# Minibinder mutations against an XRE family transcriptional regulator

The target was an XRE family transcriptional regulator from Bacteroidota, possibly a single domain of it.

Target sequence: MGRKPNYKDEEGLKAFGKRLRELRLEKGVTQESLAYSTDLALSQIGRIERGEIGASISFVFLFASTLGVEPKDFFDFKKESVQK

Starting binder sequence: SEDEMIELNEDQKEAFKEIHPTILEAVQEAEVDPETSMTIHRILLRVFNRLIKQGRDLDEIKRIVIRVLNIILRALQQ

Computed backbone of the complex, before any changes:
Amino acid sequence: MGRKPNYKDEEGLKAFGKRLRELRLEKGVTQESLAYSTDLALSQIGRIERGEIGASISFVFLFASTLGVEPKDFFDFKKESVQK
Amino acid sequence: SEDEMIELNEDQKEAFKEIHPTILEAVQEAEVDPETSMTIHRILLRVFNRLIKQGRDLDEIKRIVIRVLNIILRALQQ
């Protein structure tokens, strides 16, 4: 839906999308296979990965099961690694 | 290209969702590199779509796709 950009919202969406893309590529899964497996349009997968739109929490769990990762792995970005 | 997506009905979508975990697990267990894994996914999607277009039975489609997967992985282990 319409949203006023701010760094927190955009930063979060881009971080999630980046992790989704990284994990998908690490598992060697194509966007097409992910789209078929999650019942999302191919364009929606691309937009989510680029941080242009978000995914509902239920889709986060579906992405995790589809890729064979834990939901928490999508949130293992810079904010989580700061503790080093 | 042959890996273009097609419009699937609900039963056809469910059939693909059922075989995807098997594909993922088999590729991971075979320790295939990610680029080769993506090629395998493209091949299997192409086979799936072709069989769907032929109007084949969904249980048969699932079995054929998995058989093709295993043939490919066995060949890569040579």
């Amino acid at each position: 839906m319409g949203r006023k950009p701010n760094y927190k919202d955009e930063e979060g969406l881009k971080a999630f999308g980046k992790r989704l893309r990284e994990l998908r590529l690490e598992k060697g899964v194509t966007q097409e296979s992910l789209a078929y497996s999650t019942d999302l349009a191919l364009s929606q997968i691309g937009r989510i990965e680029r941080g242009e739109i978000g995914a509902s929490i239920s889709f986060v769990f579906l992405f995790a099961s589809t890729l064979g990762v834990e939901p928490k792995d999508f949130f293992d970005f810079k904010k989580e690694s700061v503790q080093k | 290209s042959e890996d273009e997506m097609i419009e699937l009905n609900e039963d056809q979508k469910e059939a693909f969702k059922e075989i995807h975990p098997t594909i993922l697990e088999a590729v991971q267990e075979a320790e295939v590199d990610p680029e080769t894994s993506m090629t395998i996914h493209r091949i299997l999607l192409r086979v799936f779509n072709r069989l769907i277009k032929q109007g084949r039975d969904l249980d048969e489609i699932k079995r054929i796709v998995i058989r093709v997967l295993n043939i490919i992985l066995r060949a890569l282990q040579q």

All structures and binding effects described here were inferred by computation, and none was observed in an experiment.

## The binder's N-terminal loop and its two contact helices

The first candidate, I6E, scored below the starting design, which remained the current lead. I6, in the binder's N-terminal loop, had hydrogen-bonded to target Y36 through its backbone, whereas E6 kept no lasting contact. Binder H20 and H41 gained contacts with target S33, but binder M5 lost target E32 and binder F16 lost target S33. Glutamate has the same backbone groups as isoleucine, so the effect was probably indirect, through a shift of the loop.

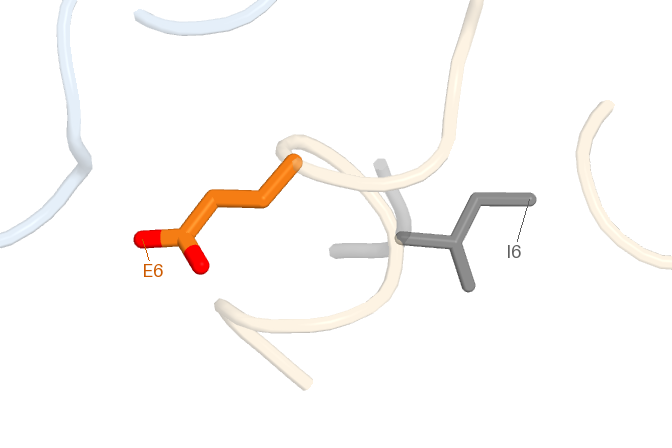
I6E, with the old binder overlaid on the new pose, the old side chain gray and the new one orange; target residues, blue in these close-ups, are too distant to appear. In every panel, a dashed line is a polar contact in that particular model; only those that persist from model to model count as bonds in the text.

D3I with H20A was expected to be a much weaker binder than the current lead, and no reliable complex was predicted. D3, in the loop, had only grazed target E32. H20, on helix 1, had packed against target S37 and T66, hydrogen-bonding to S37 and to the T66 backbone. Removing its ring probably left a gap, although the two mutations were not separated.

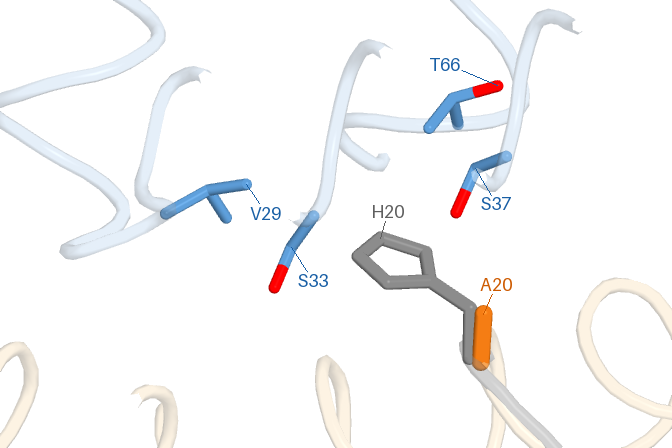
H20A, overlaid on the earlier design's pose, with target V29, S33, S37 and T66.

The combination of M5P, E14K and M38E scored below the current lead. P5 kept the methionine's packing on target E32, Y36 and L42, and position 14 made no stable contact with either side chain. On helix 2, M38 had lain against target L25, G28 and T30 and shared a backbone hydrogen bond with G28, but E38 kept only the G28 packing. Binder H41 gained contact with G28, while binder S37 lost its hydrogen bond there and binder H20 let go of target S37. A carboxylate in a partly nonpolar site was a plausible cause, though not an isolated one.

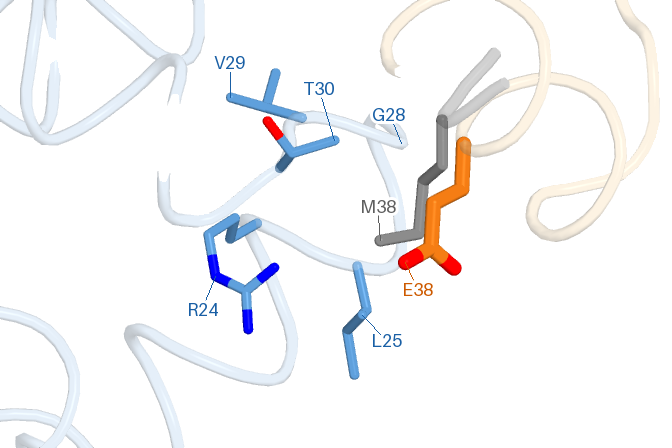
M38E beside target R24, L25, G28, V29 and T30.

## Helix 2 and the target's G28 loop

A candidate carrying I6V, P34Y and S37L scored far below the current lead and had no dependable pose. I6 had supplied the backbone hydrogen bond to target Y36, and P34 had brushed target L25, E26 and G28. Binder S37 had sat against G28 and hydrogen-bonded to its backbone. The mutations put larger side chains at both helix 2 positions and removed a hydroxyl, so crowding and the lost bond were both possible explanations.

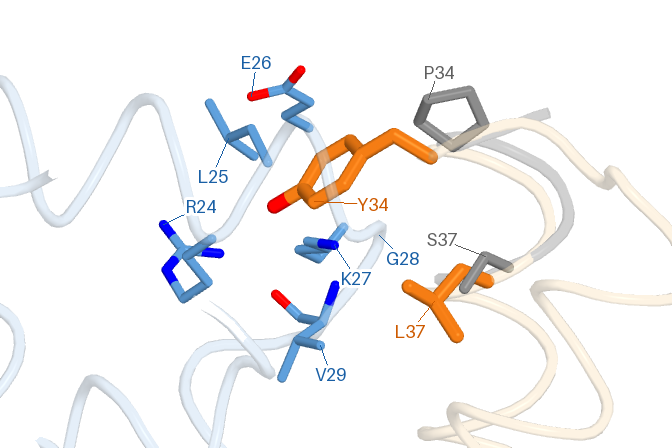
P34Y and S37L, overlaid on the earlier design's pose, with target residues R24 through V29.

P34W, H41T and R42Y together were expected to give a far weaker binder, and the prediction settled on no convincing complex. All three lay on helix 2. P34 and R42 had been marginal contacts, the latter with target T30, while H41 had packed on target V29 and hydrogen-bonded to target S33. Threonine may have been too short to do the same, or the new aromatic rings may have obstructed the approach.

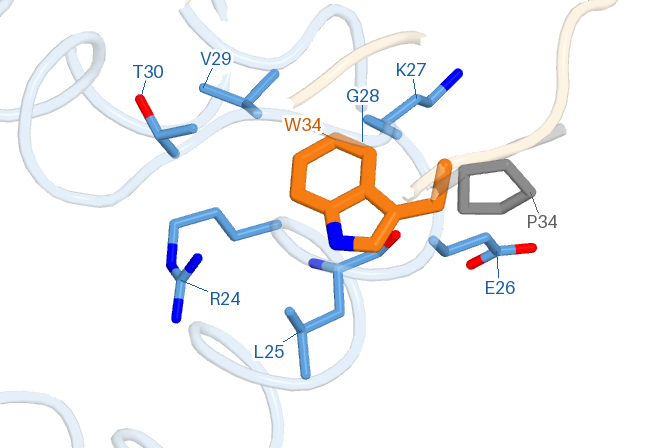
P34W, overlaid on the earlier design's pose, with target residues R24 through T30.

## Side chains around target Y36 and G28

Pairing L8F with F16Y put the candidate far below the current lead, with no trustworthy pose. Binder L8, in the loop, had packed on target Y36, and binder F16, on helix 1, on both Y36 and target S33. Each mutation added bulk beside the same tyrosine, but this candidate could not show whether one or both were responsible.

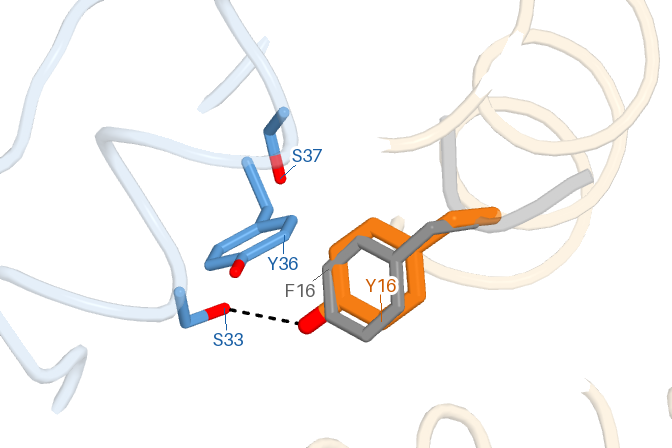
F16Y next to target S33, Y36 and S37.

With M5F, F16W and H41T, the design was expected to be a much weaker binder, and its placement on the target was uncertain. M5 had covered target E32, Y36 and L42, and F16 had reached target S33 and Y36. Larger, stiffer rings may have fitted poorly there. The candidate also gave up the histidine that met target V29 and S33, so the causes could not be disentangled.

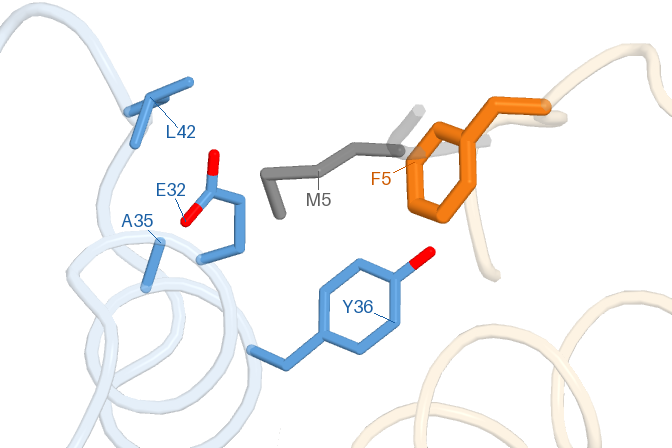
M5F, overlaid on the earlier design's pose, with target E32, A35, Y36 and L42.

S37L alone scored far below the current lead and yielded no reliable complex. The binder's serine had approached target G28 closely enough to hydrogen-bond with its backbone. Leucine cannot make that side-chain bond and needs more room, which suggested that this spot suited a small polar residue. This mutation could by itself have accounted for the earlier result with I6V and P34Y.

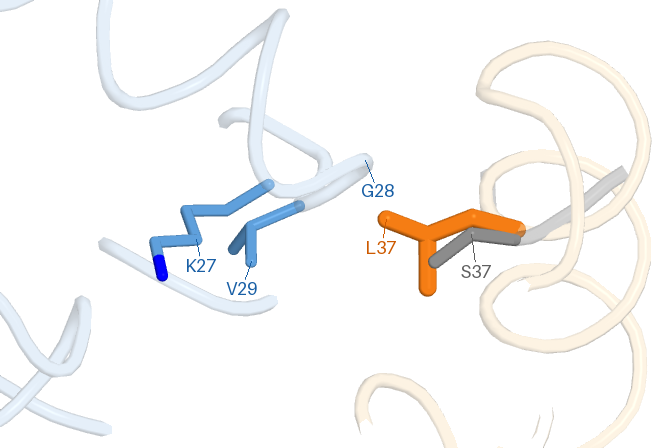
Binder S37L, overlaid on the earlier design's pose, with target K27, G28 and V29.

Another single mutation, F48I, was expected to make a far weaker binder and left the pose undetermined. F48, on helix 2, had packed against target Y36. Isoleucine is also hydrophobic, but it is shorter and branched near the backbone, so the position apparently depended on the reach and flat shape of the phenyl ring.

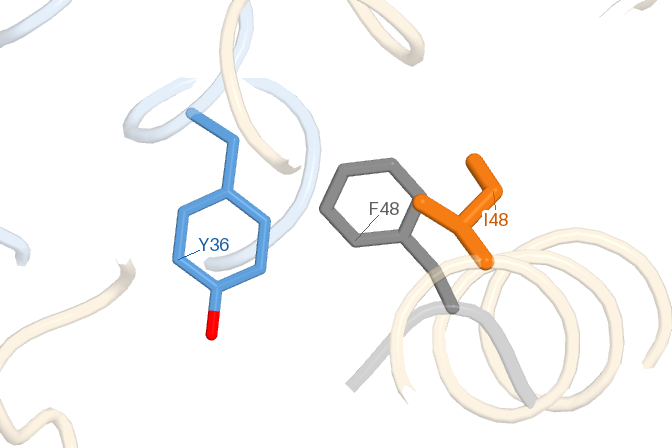
F48I beside target Y36.

## Helix 1 along target S33, S37 and T66

The candidate with I6M, F16L and Q28W scored far below the current lead, without a credible binding pose. I6 had made its backbone bond to target Y36, F16 had packed on target S33 and Y36, and binder Q28 had only skimmed target K27. Losing the ring at position 16 may have loosened the packing, but the loop mutation or the bulky tryptophan could also have contributed.

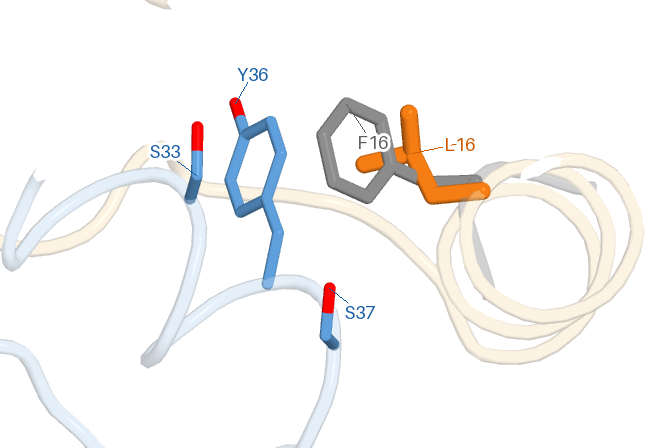
F16L, overlaid on the earlier design's pose, with target S33, Y36 and S37.

H20N, L24V and F48Y in combination were expected to produce a much weaker binder, for which no secure pose emerged. On helix 1, H20 had contacted target S37 and T66, and L24 had rested on target L67. Both replacements were smaller and may have covered that surface less well. F48Y also added a hydroxyl to a ring that had packed on target Y36, and no one mutation could be singled out.

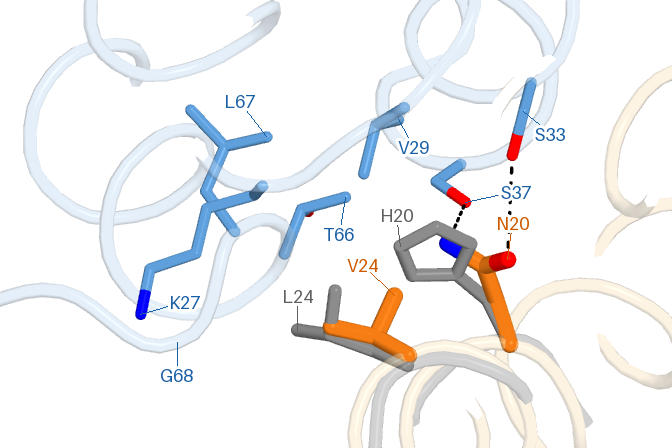
H20N and L24V with nearby target residues, including V29, S33, S37, T66 and L67.

K17E scored far below the current lead, and the complex could no longer be modelled with confidence. Binder K17 had packed on target S37, near the acidic target D39, which formed a salt bridge with binder K13. Reversing the charge probably introduced repulsion there, and it also shortened the side chain available for packing.

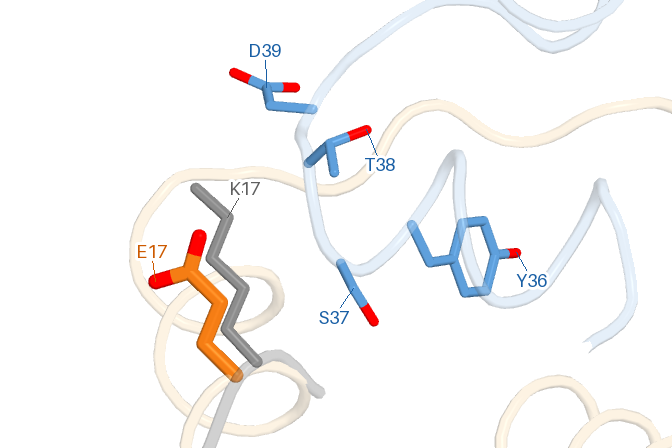
K17E, overlaid on the earlier design's pose, with target Y36, S37, T38 and D39.

H20F was expected to be a much stronger binder and became the current lead. Phenylalanine gave up the histidine's hydrogen bonds to target S37 and the T66 backbone, but it kept the packing on both residues and extended it to target V29 and S33. Binder F16 also gained contact with target S37, and binder H41 packed on target S33. The site seemed to reward nonpolar coverage more than hydrogen bonding, consistent with the poor scores of the candidates carrying alanine or asparagine there.

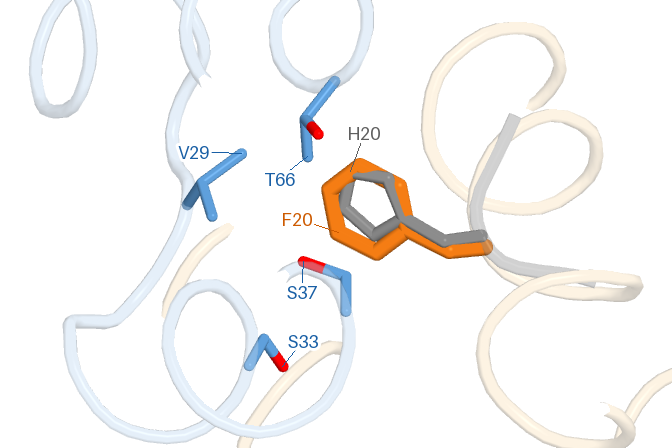
H20F among target V29, S33, S37 and T66.

## The binder's periphery and position 16

Adding E2D and M5P gave a candidate that scored below the current lead, so neither was kept. Position 2 had no persistent contact before or after. M5 had packed on target E32 and Y36, whereas P5 only grazed target L42. That loss was a plausible cause, although proline had preserved the packing in an earlier candidate, so its effect may have depended on the surrounding sequence.

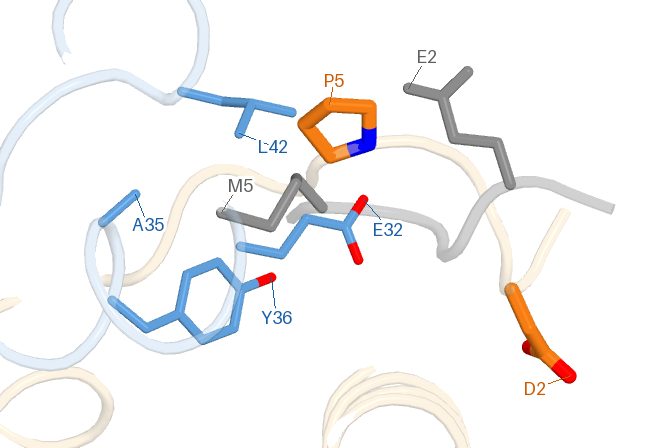
M5P and E2D, with target E32, A35, Y36 and L42.

E14K with A75R scored above the current lead, and both were carried forward alongside H20F. Neither position 14 on helix 1 nor position 75 on helix 3 held a steady contact with the target, before or after. The contacts therefore did not explain the gain. Both mutations made the binder more positive, which may have affected long-range electrostatics or its own fold.

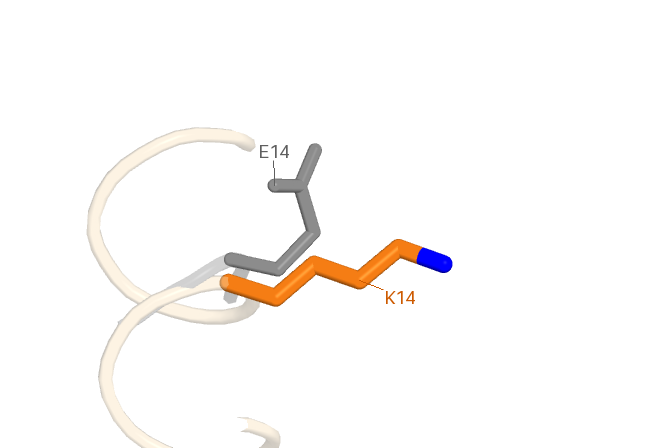
E14K, with no target residue near enough to be drawn.

F16Y on its own scored about level with the current lead and was not adopted. The tyrosine kept the packing on target Y36 and S37 and traded packing on target S33 for a hydrogen bond to it, apparently an even exchange. This tolerance suggested that the earlier result for L8F with F16Y had come from L8F, or from the different setting when position 20 was still histidine.

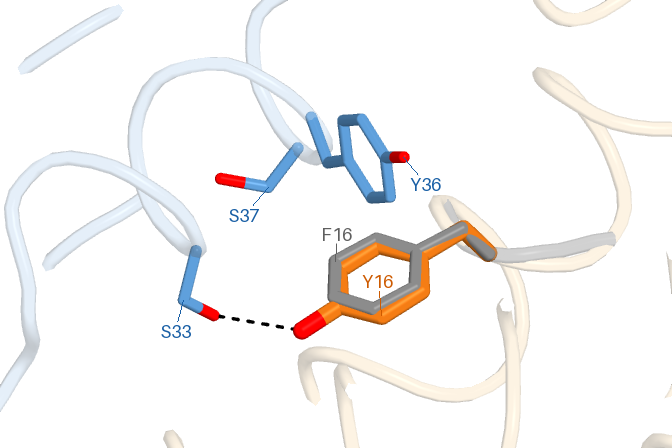
F16Y with target S33, Y36 and S37.

The combination of E2K, L8I and F16Y was expected to be a weaker binder than the current lead. K2 stayed clear of the target, I8 still packed on target Y36, and Y16 made the same contacts as it had alone. Binder S37 even gained a hydrogen bond to the backbone of target K27. These contacts did not account for the decline, but the neutral result for F16Y pointed toward the loop mutations.

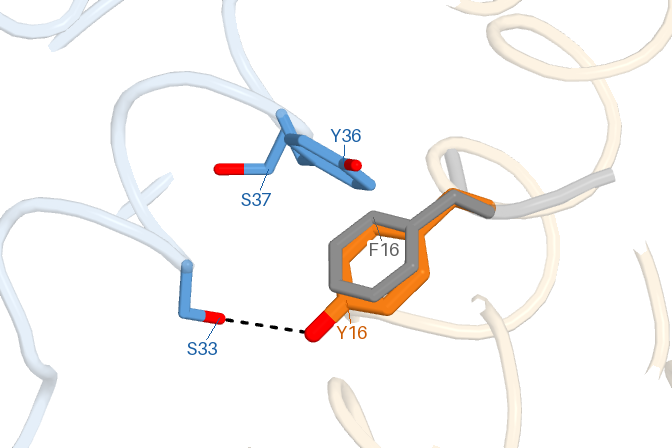
F16Y near target S33, Y36 and S37.

F16Y together with E31K and L58P scored above the current lead, and all three were kept. Y16 now both hydrogen-bonded to target S33 and packed against it, while retaining target Y36 and S37. Binder position 31, in a loop, and position 58, on helix 3, had no stable target contact with either side chain. Since F16Y alone had been neutral, the gain probably involved one or both of these mutations, by a route the contacts did not reveal.

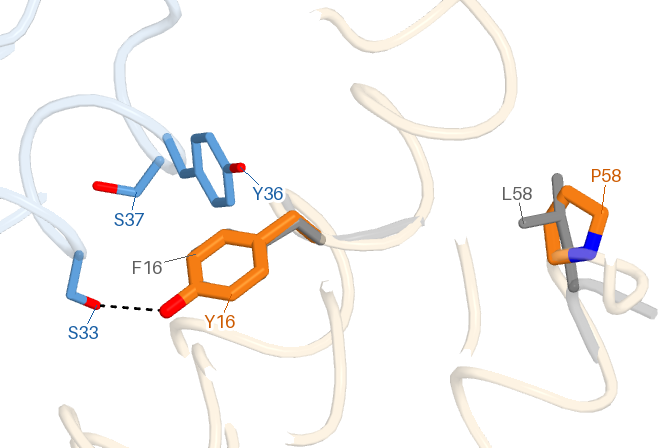
F16Y and L58P, with target S33, Y36 and S37.

## The resulting design

The best design carried E14K, F16Y, H20F, E31K, L58P and A75R. It was expected to be a far stronger binder than the starting design, and its interface was predicted with confidence.

Final binder sequence: SEDEMIELNEDQKKAYKEIFPTILEAVQEAKVDPETSMTIHRILLRVFNRLIKQGRDPDEIKRIVIRVLNIILRRLQQ

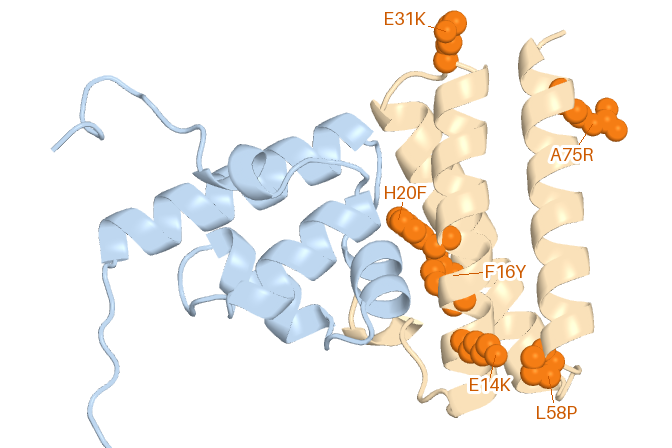
The whole final complex, with the target in pale blue, the binder in pale orange and the side chains that differ from the start as orange spheres.

## What the predictions favored for this target

The predictions favored a binder that enclosed target Y36. Binder M5, L8, Y16, L45, F48 and N49 packed around it, with hydrogen bonds from N49 and the I6 backbone. Position 48 preferred phenylalanine to isoleucine, and position 16 accepted phenylalanine or tyrosine. The clearest gain came from a nonpolar aromatic ring at position 20, which in the final model covered target V29, S37 and T66, next to binder L24 on target L67.

At the target's G28 loop, the favored arrangement was a small hydrogen-bonding serine at binder position 37 and methionine at 38, with binder H41 reaching target V29 and S33. Near target D39, it was lysine at binder positions 13 and 17. The sets of mutations that raised the score away from the interface added positive charge, though the benefit of charge itself was never isolated.

The single mutations to avoid were leucine at binder position 37, isoleucine at 48 and glutamate at 6 or 17. Smaller residues at 20, glutamate at 38, threonine at 41, large rings at 34 and replacements of M5 or L8 appeared only in lower-scoring combinations, so the predictions argued against them with less certainty.